# Designing a nanobody against an *Anaerovibrio* plasmid stabilization protein

The target is a plasmid stabilization system protein from *Anaerovibrio*, possibly a single domain of it. The binding site is a helical surface that mixes nonpolar side chains with glutamates.

Target sequence: MKYTVIVSPNAKEQLVTKAAELTIVQDEALGQKFIDAFISGKESLENMPERGARRLKYLPPMYRLIPFWLHLWLVYRVNKKEKVVYIDLVLDDRSDYGSLFDT

Starting nanobody: QVQLVETGGGLVQAGGSLRLSCAASGSTSSINFMGWFRQAPGKEREFVATIYIGRGKTYYADSVKGRFTISRDNGKNMVYLQMHSLKPEDTAIYYCAAFEFDLDTPGRYKKYWGQGTQVTVSS

Co-folded model of the target and the binder:
Amino acid sequence: MKYTVIVSPNAKEQLVTKAAELTIVQDEALGQKFIDAFISGKESLENMPERGARRLKYLPPMYRLIPFWLHLWLVYRVNKKEKVVYIDLVLDDRSDYGSLFDT
Amino acid sequence: QVQLVETGGGLVQAGGSLRLSCAASGSTSSINFMGWFRQAPGKEREFVATIYIGRGKTYYADSVKGRFTISRDNGKNMVYLQMHSLKPEDTAIYYCAAFEFDLDTPGRYKKYWGQGTQVTVSS
């Protein structure tokens, strides 16, 4: 049975901001590819969401990661009982490790 | 369903200042970004500045950083471009733009353009 995938308000703001930066400031085609990559990543979590690695020891233990764009990861948690996935934030693996922990 | 009207263009001496305004009307509740582009004769339309309607984060082209300031009113229906230290190369038609990014539906984003306002900087 498929999982319902919910994007939290914080993650949605991060995604919209990145999509706009790519589209408006850089290249419209690049922004379109980013949106498509996110949609594909979100849809992939409808099935077998527990495949995502728990790669960062500093995150709360329920959080898993999947890549969806160069250096960007969807950070999500799975409620197996309710069959829901929550995408709570976007991680940039070049700069965000410490701040994702402590705040 | 969104209409954008620019005002404030005109002729100004090099080194001078000008303030552009853009009024948005219609179905504006889903707009997340507004901004300014410009097009000089014989050139492609280029990005100038944009502002995130939510938290007000701003972005600028390198050619205008430190000279131009984009801002919005609290109602999110008006966006301004304050231009200082104007140069002849700033001469262009300036277009207001508005953007709706929605990541929940297939497709891309919606963008809207105004009709443009002429800015001419004399040497």

Each chain is numbered sequentially, without an antibody numbering scheme. All structures and binding effects here come from prediction, not from laboratory measurement.

Every design makes its swaps in the parent sequence, meaning the best binder so far, and is compared with it. The CDRs are the nanobody's binding loops.

## 1. F101Y

The binder's Phe101, in CDR3, lies against target Ala19, Ala20, Thr23 and Ile24. With F101Y in place, the binder is predicted to bind worse.

Tyrosine hydrogen-bonds to Thr23 and reaches target Val16 and Ile35, but leaves Ile24, as do binder Phe37 and Phe99. Accommodating the hydroxyl probably costs more in packing than the bond repays.

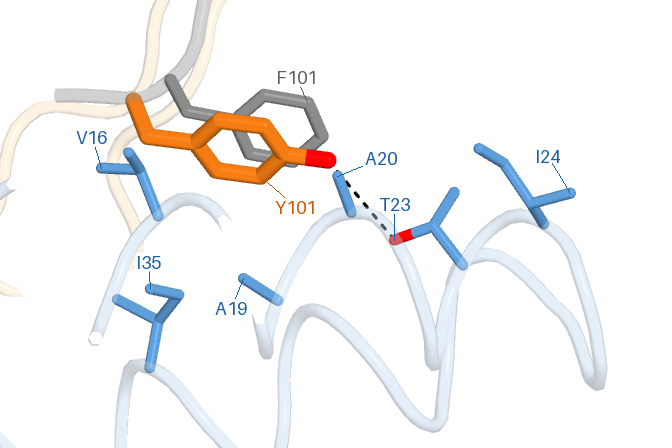
F101Y near Ala19, Ala20, Thr23 and Ile24, with the old side chain gray, the new one orange and target residues blue. Throughout, dashed lines are the polar contacts of just the one model drawn; the discussion ignores those that don't recur across predictions.

## 2. T50K + D102W

Thr50 in CDR2 touches target Ile24, while Asp102 in CDR3 has no stable partner. In this mutant, predicted binding is essentially preserved.

Lysine only grazes target Ala20, Glu21 and Ile24, and tryptophan brushes Ile35. Neither larger side chain appears to find a useful grip.

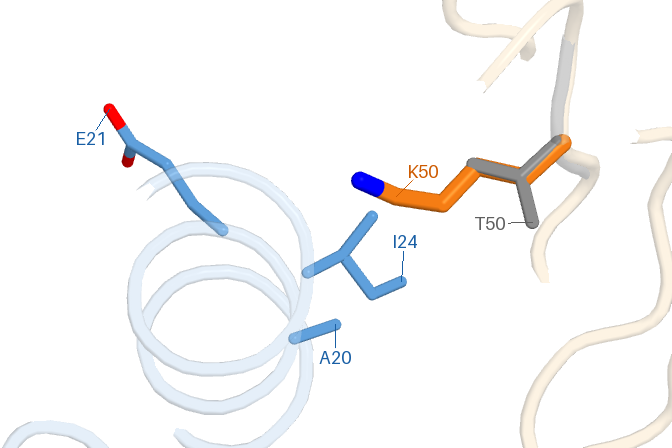
T50K beside target Ala20, Glu21 and Ile24, with the old binder laid onto the new pose.

## 3. F101Y + Y109K

The swap at Phe101 returns with another at Tyr109, a CDR3 residue that rests on target Thr23 and Glu28 and hydrogen-bonds to the latter. When the pair is modeled, the complex is greatly destabilized.

No reliable binding pose emerges. The drop exceeds that of F101Y alone, suggesting that lysine substitutes poorly for the ring at 109, despite the nearby glutamate.

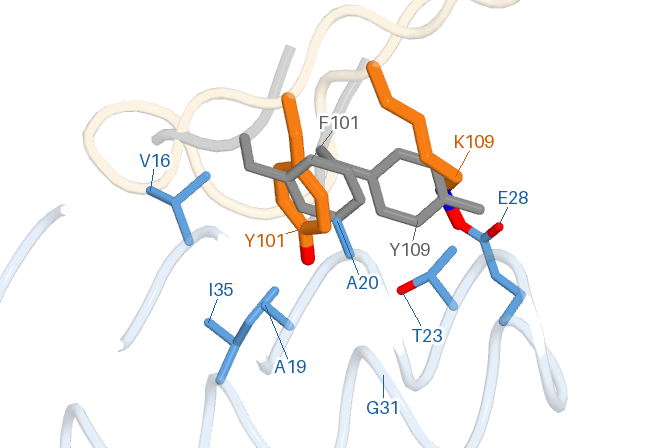
F101Y + Y109K with target Ala19, Ala20, Thr23, Glu28 and Ile35.

## 4. F101H

Histidine now replaces Phe101 over the target's Ala19, Ala20, Thr23 and Ile24. The predicted consequence is that binding worsens sharply.

The model cannot place the binder with confidence. Histidine and tyrosine both bring polar atoms to a largely nonpolar patch, which may explain why both trail phenylalanine.

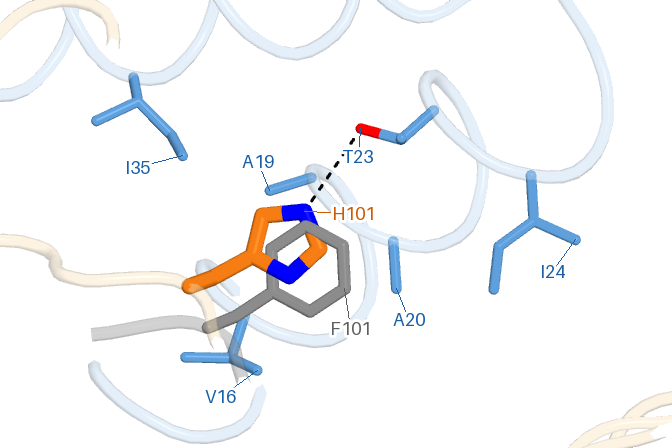
F101H with target Ala19, Ala20, Thr23 and Ile24.

## 5. F33E + D104T

Phe33 in CDR1 covers target Val16, Thr17, Ala20 and Ile24; Asp104 in CDR3 just reaches target Lys42. After these swaps, the binder is expected to bind more loosely.

Glutamate retains only Ala20, and threonine skims target Ile39. A charge on this nonpolar surface is a plausible cause, although the swaps are not separated.

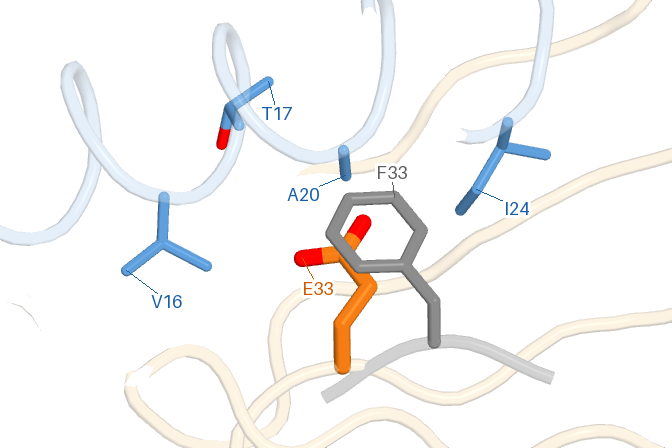
F33E with target Val16, Thr17, Ala20 and Ile24.

## 6. Y59V + Y109W

Tyr59 in CDR2 contacts target Glu21 and Val25, and Tyr109 contacts Thr23 and Glu28. The pair makes predicted binding little different.

Valine keeps the same partners, while tryptophan trades Glu28 for target Gly31 and Ile35. Elsewhere, binder Lys57 gains a salt bridge to Glu21, but Phe101 loses target Ala19 and Leu103 loses target Phe38. Gains and losses may cancel.

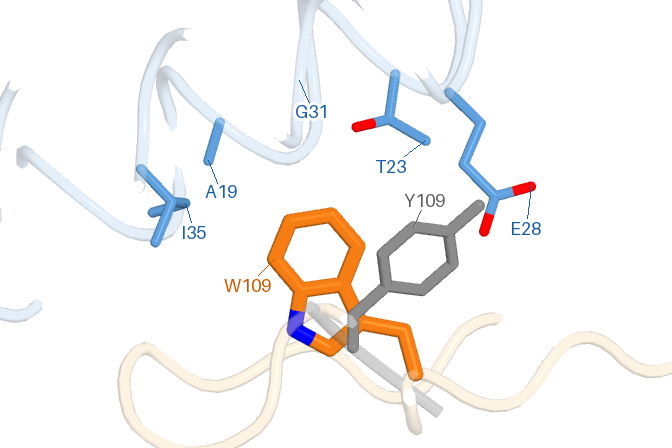
Y109W with target Thr23, Glu28, Gly31 and Ile35.

## 7. L103W + D104G

Leu103 in CDR3 nestles against target Leu15, Val16 and Phe38, while Asp104 hardly meets the target. With both swaps in place, the binder is predicted to bind about the same.

Tryptophan keeps leucine's partners and adds target Lys12, Ala19 and Ile35; glycine makes no lasting contact. There seems to be room for bulk here, but broader contact need not improve a design.

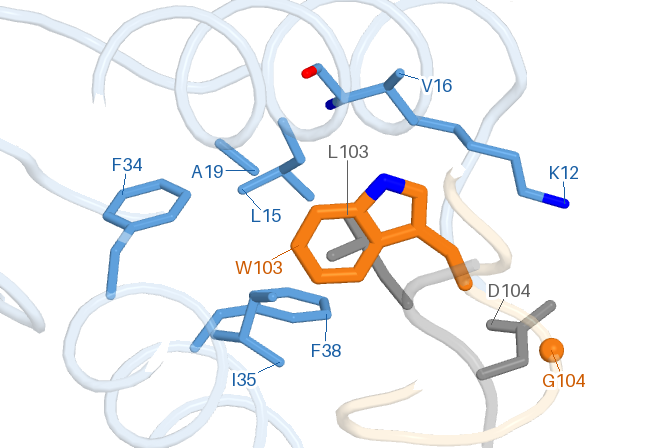
L103W + D104G with target Lys12, Leu15, Val16, Ile35 and Phe38.

## 8. F99T + Y109R

Phe99 in CDR3 leans on target Ile24, and Tyr109 on Thr23 and Glu28. In this mutant, predicted binding is severely diminished.

No dependable pose is found. Replacing aromatic rings with polar and charged groups probably strips away packing, though either swap could be responsible.

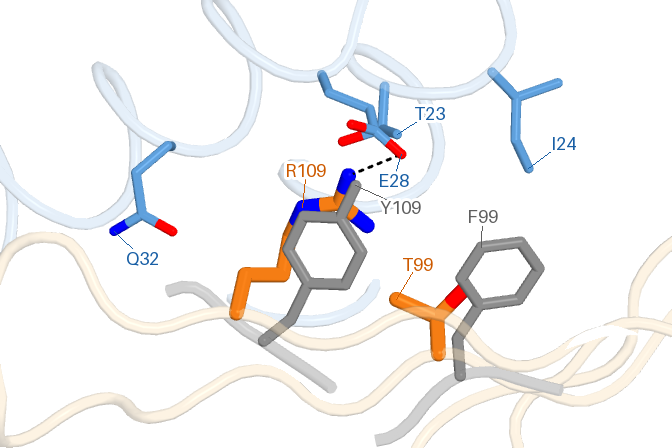
F99T + Y109R with target Thr23, Ile24, Glu28 and Gln32.

## 9. F33M

Methionine replaces Phe33, which spans target Val16, Thr17, Ala20 and Ile24. When this swap is modeled, the complex is about as stable as before.

Methionine touches only Ala20, just as glutamate did in design 5. Staying nonpolar may therefore matter more here than keeping every contact.

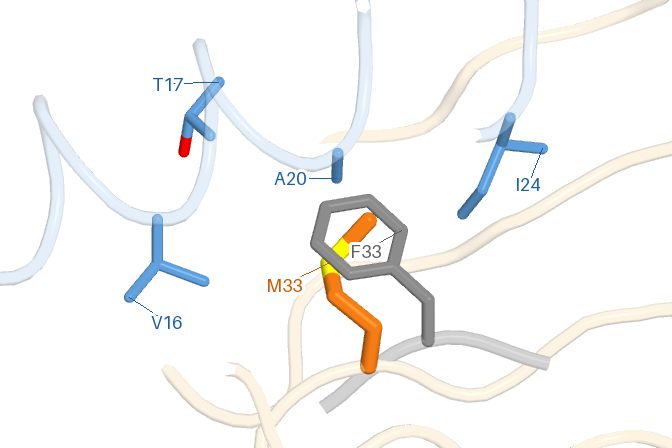
F33M with target Val16, Thr17, Ala20 and Ile24.

## 10. F33Y + K111L

Phe33 gains a hydroxyl, and CDR3's Lys111, which forms a salt bridge with target Glu28, becomes leucine. Predicted binding worsens greatly.

The binder has no convincing pose. A polar group at 33, the loss of the charge pair, or both could account for this.

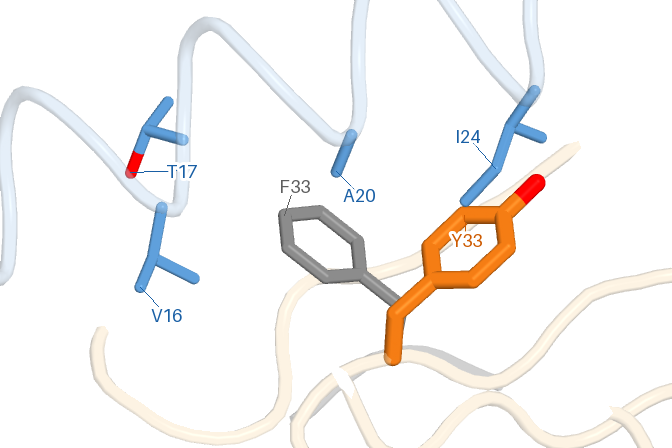
F33Y near target Val16, Thr17, Ala20 and Ile24, with the variant laid onto the earlier design's pose.

## 11. N32D + R55N

Asn32 in CDR1 touches target Val16, and Arg55 in CDR2 makes a salt bridge with target Glu13. After these swaps, the binder is expected to bind much as before.

Aspartate stays on Val16, and asparagine hydrogen-bonds to Glu13. A neutral polar partner seems able to stand in for arginine here.

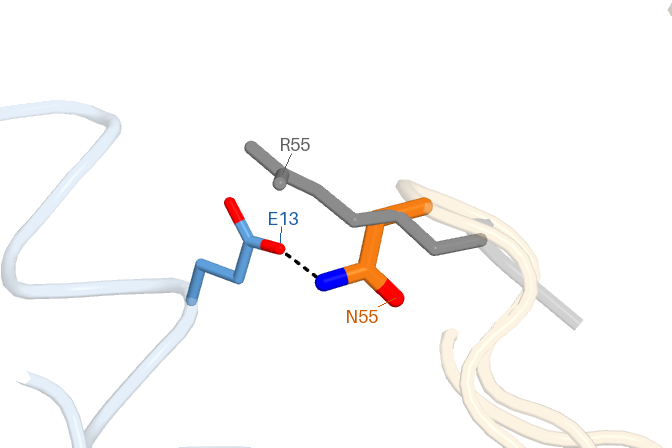
R55N with target Glu13.

## 12. F99Y

This swap adds a hydroxyl to Phe99, whose ring sits on target Ile24. F99Y makes predicted binding stronger and enters the parent sequence.

Tyrosine still sits on Ile24, with no new hydrogen bond to the target, so the contacts do not explain the gain. Notice that the same chemical change was unfavorable at 101.

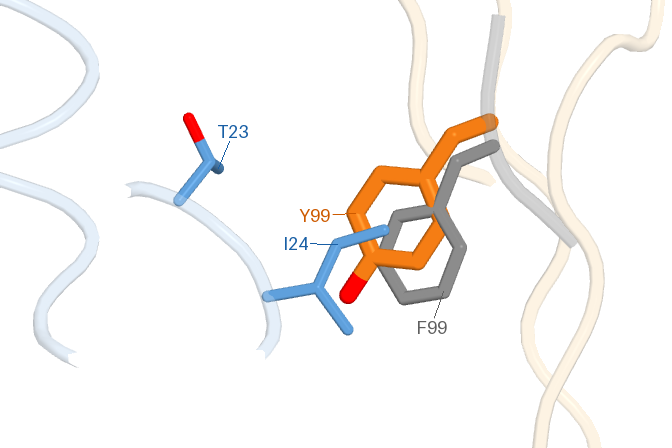
F99Y with target Thr23 and Ile24.

## 13. I53L + Y109I

Ile53 in CDR2 has no persistent target contact; Tyr109 lies on Thr23 and hydrogen-bonds to Glu28. With these swaps in place, the binder is predicted to bind better, and both join F99Y in the parent sequence.

Leu53 stays off the target. Ile109 gives up Glu28 but fits against target Thr23, Gly31, Gln32 and Ile35. Elsewhere, binder Thr105 gains a hydrogen bond to target Glu43, while Gly107 loses one to target Asp36. Compact nonpolar packing at 109 is an appealing explanation, but neither swap is tested alone.

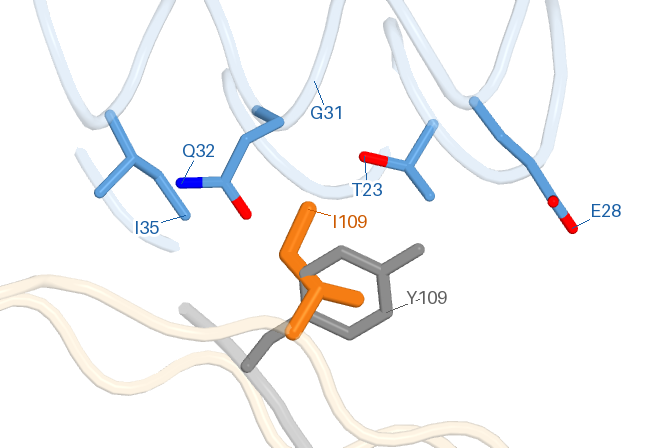
Y109I with target Thr23, Glu28, Gly31, Gln32 and Ile35.

## 14. G54K + T105P

Gly54 in CDR2 has no regular partner, and Thr105 in CDR3 hydrogen-bonds to target Glu43. In this mutant, predicted binding is enhanced, and both swaps pass into the parent sequence.

Lys54 lies along target Glu13 and forms a salt bridge, taking over packing from binder Tyr52 and Arg55. Pro105 exchanges the hydrogen bond for contact with target Ile39. The added charge pair could help, as could proline's nonpolar, loop-stiffening ring.

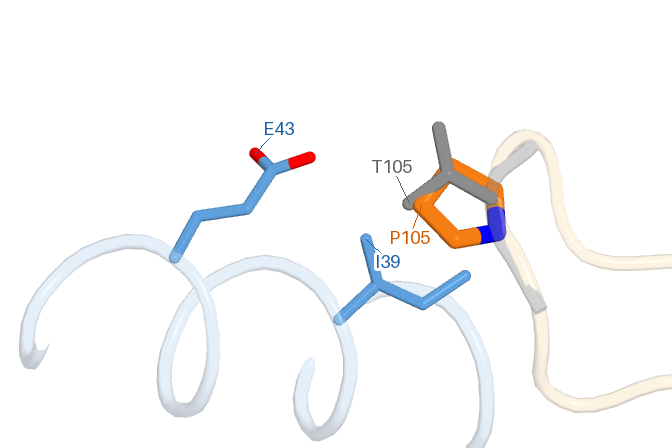
T105P with target Ile39 and Glu43.

## 15. Y52L + Y59V

In CDR2, Tyr52 lightly touches target Glu13 and Thr17, while Tyr59 now both contacts and hydrogen-bonds to Glu21. When the pair is modeled, the complex is strongly destabilized.

Leucine remains peripheral, valine only brushes target Val25, and binder Lys54 loses its salt bridge to Glu13. Y59V was tolerated in design 6, so the drop may reflect Y52L, or a greater reliance on Tyr59 in this parent sequence.

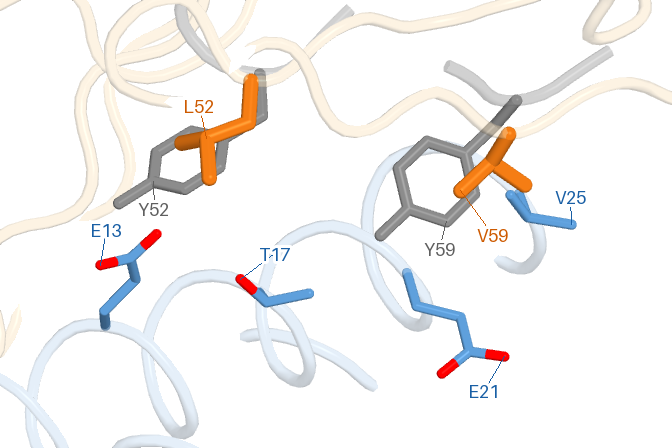
Y52L + Y59V with target Glu13, Thr17, Glu21 and Val25.

## 16. R55H

Arg55 still forms a salt bridge with target Glu13. With histidine in its place, predicted binding holds roughly steady.

His55 scarcely reaches Glu13. As in design 11, this arginine seems dispensable, and here the neighboring Lys54 can supply a positive charge.

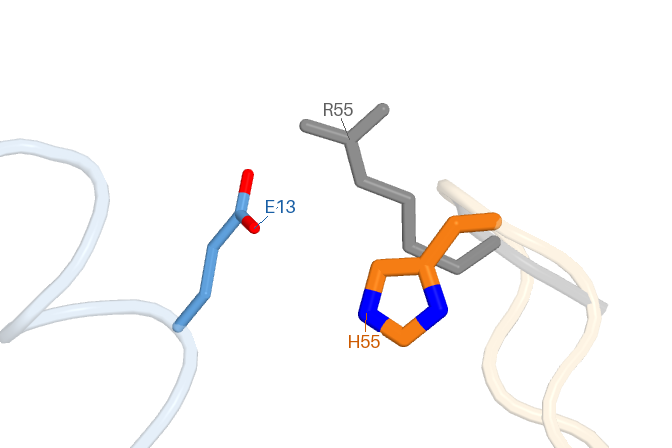
R55H with target Glu13.

## 17. K54R + Y99M

Lys54 packs against and pairs with target Glu13, and Tyr99 at this stage rests on both Thr23 and Ile24. After these swaps, the binder is expected to bind far more loosely.

Arginine keeps the salt bridge without the packing, and methionine keeps only Ile24. Binder Phe33 and Phe37 both lose Ile24. The ring at 99 may organize this cluster, although K54R could share the blame.

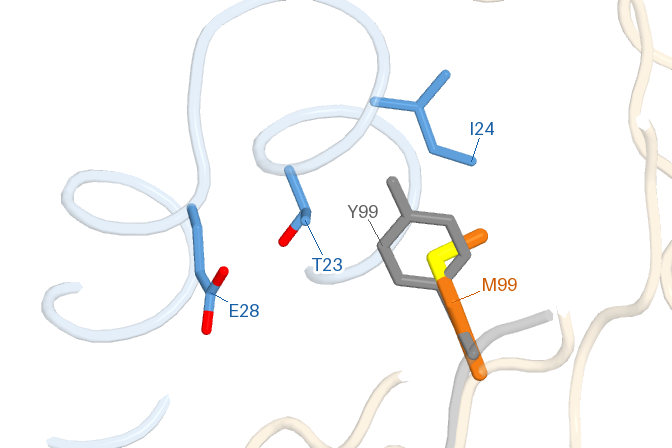
Y99M with target Thr23, Ile24 and Glu28.

## What this target wants from a binder

The best is design 14, carrying I53L + G54K + F99Y + T105P + Y109I. It is predicted to bind far better than the starting nanobody, through a confidently modeled interface.

Final sequence: QVQLVETGGGLVQAGGSLRLSCAASGSTSSINFMGWFRQAPGKEREFVATIYLKRGKTYYADSVKGRFTISRDNGKNMVYLQMHSLKPEDTAIYYCAAYEFDLDPPGRIKKYWGQGTQVTVSS

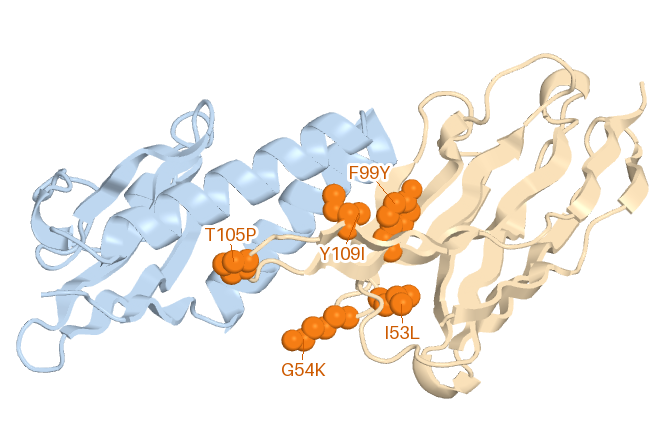
The final complex, with the target pale blue, the binder pale orange and side chains that differ from the start as orange spheres.

The predictions favor a nonpolar center, with binder Phe33, Phe37, Phe47, Thr50, Tyr99 and Phe101 gathered around target Ile24. Position 101 prefers phenylalanine, 99 does best with tyrosine, and 33 accepts phenylalanine or methionine. Leu103, Pro105 and Ile109 extend the packing toward target Phe38, Ile39 and Ile35, respectively. Tryptophan at 103 or 109 brought no clear gain in the pairs tried.

Around that center, the favored design answers the target's glutamates: Lys54 meets Glu13, Tyr59 meets Glu21 and Lys111 meets Glu28. Position 55 is forgiving.

The predictions argue most directly against polar rings at 101. On the less certain evidence of paired swaps, they also discourage polar side chains at 33, positive charge at 109, losing the ring at 99 or the lysine at 111, and removing Tyr52 and Tyr59 together.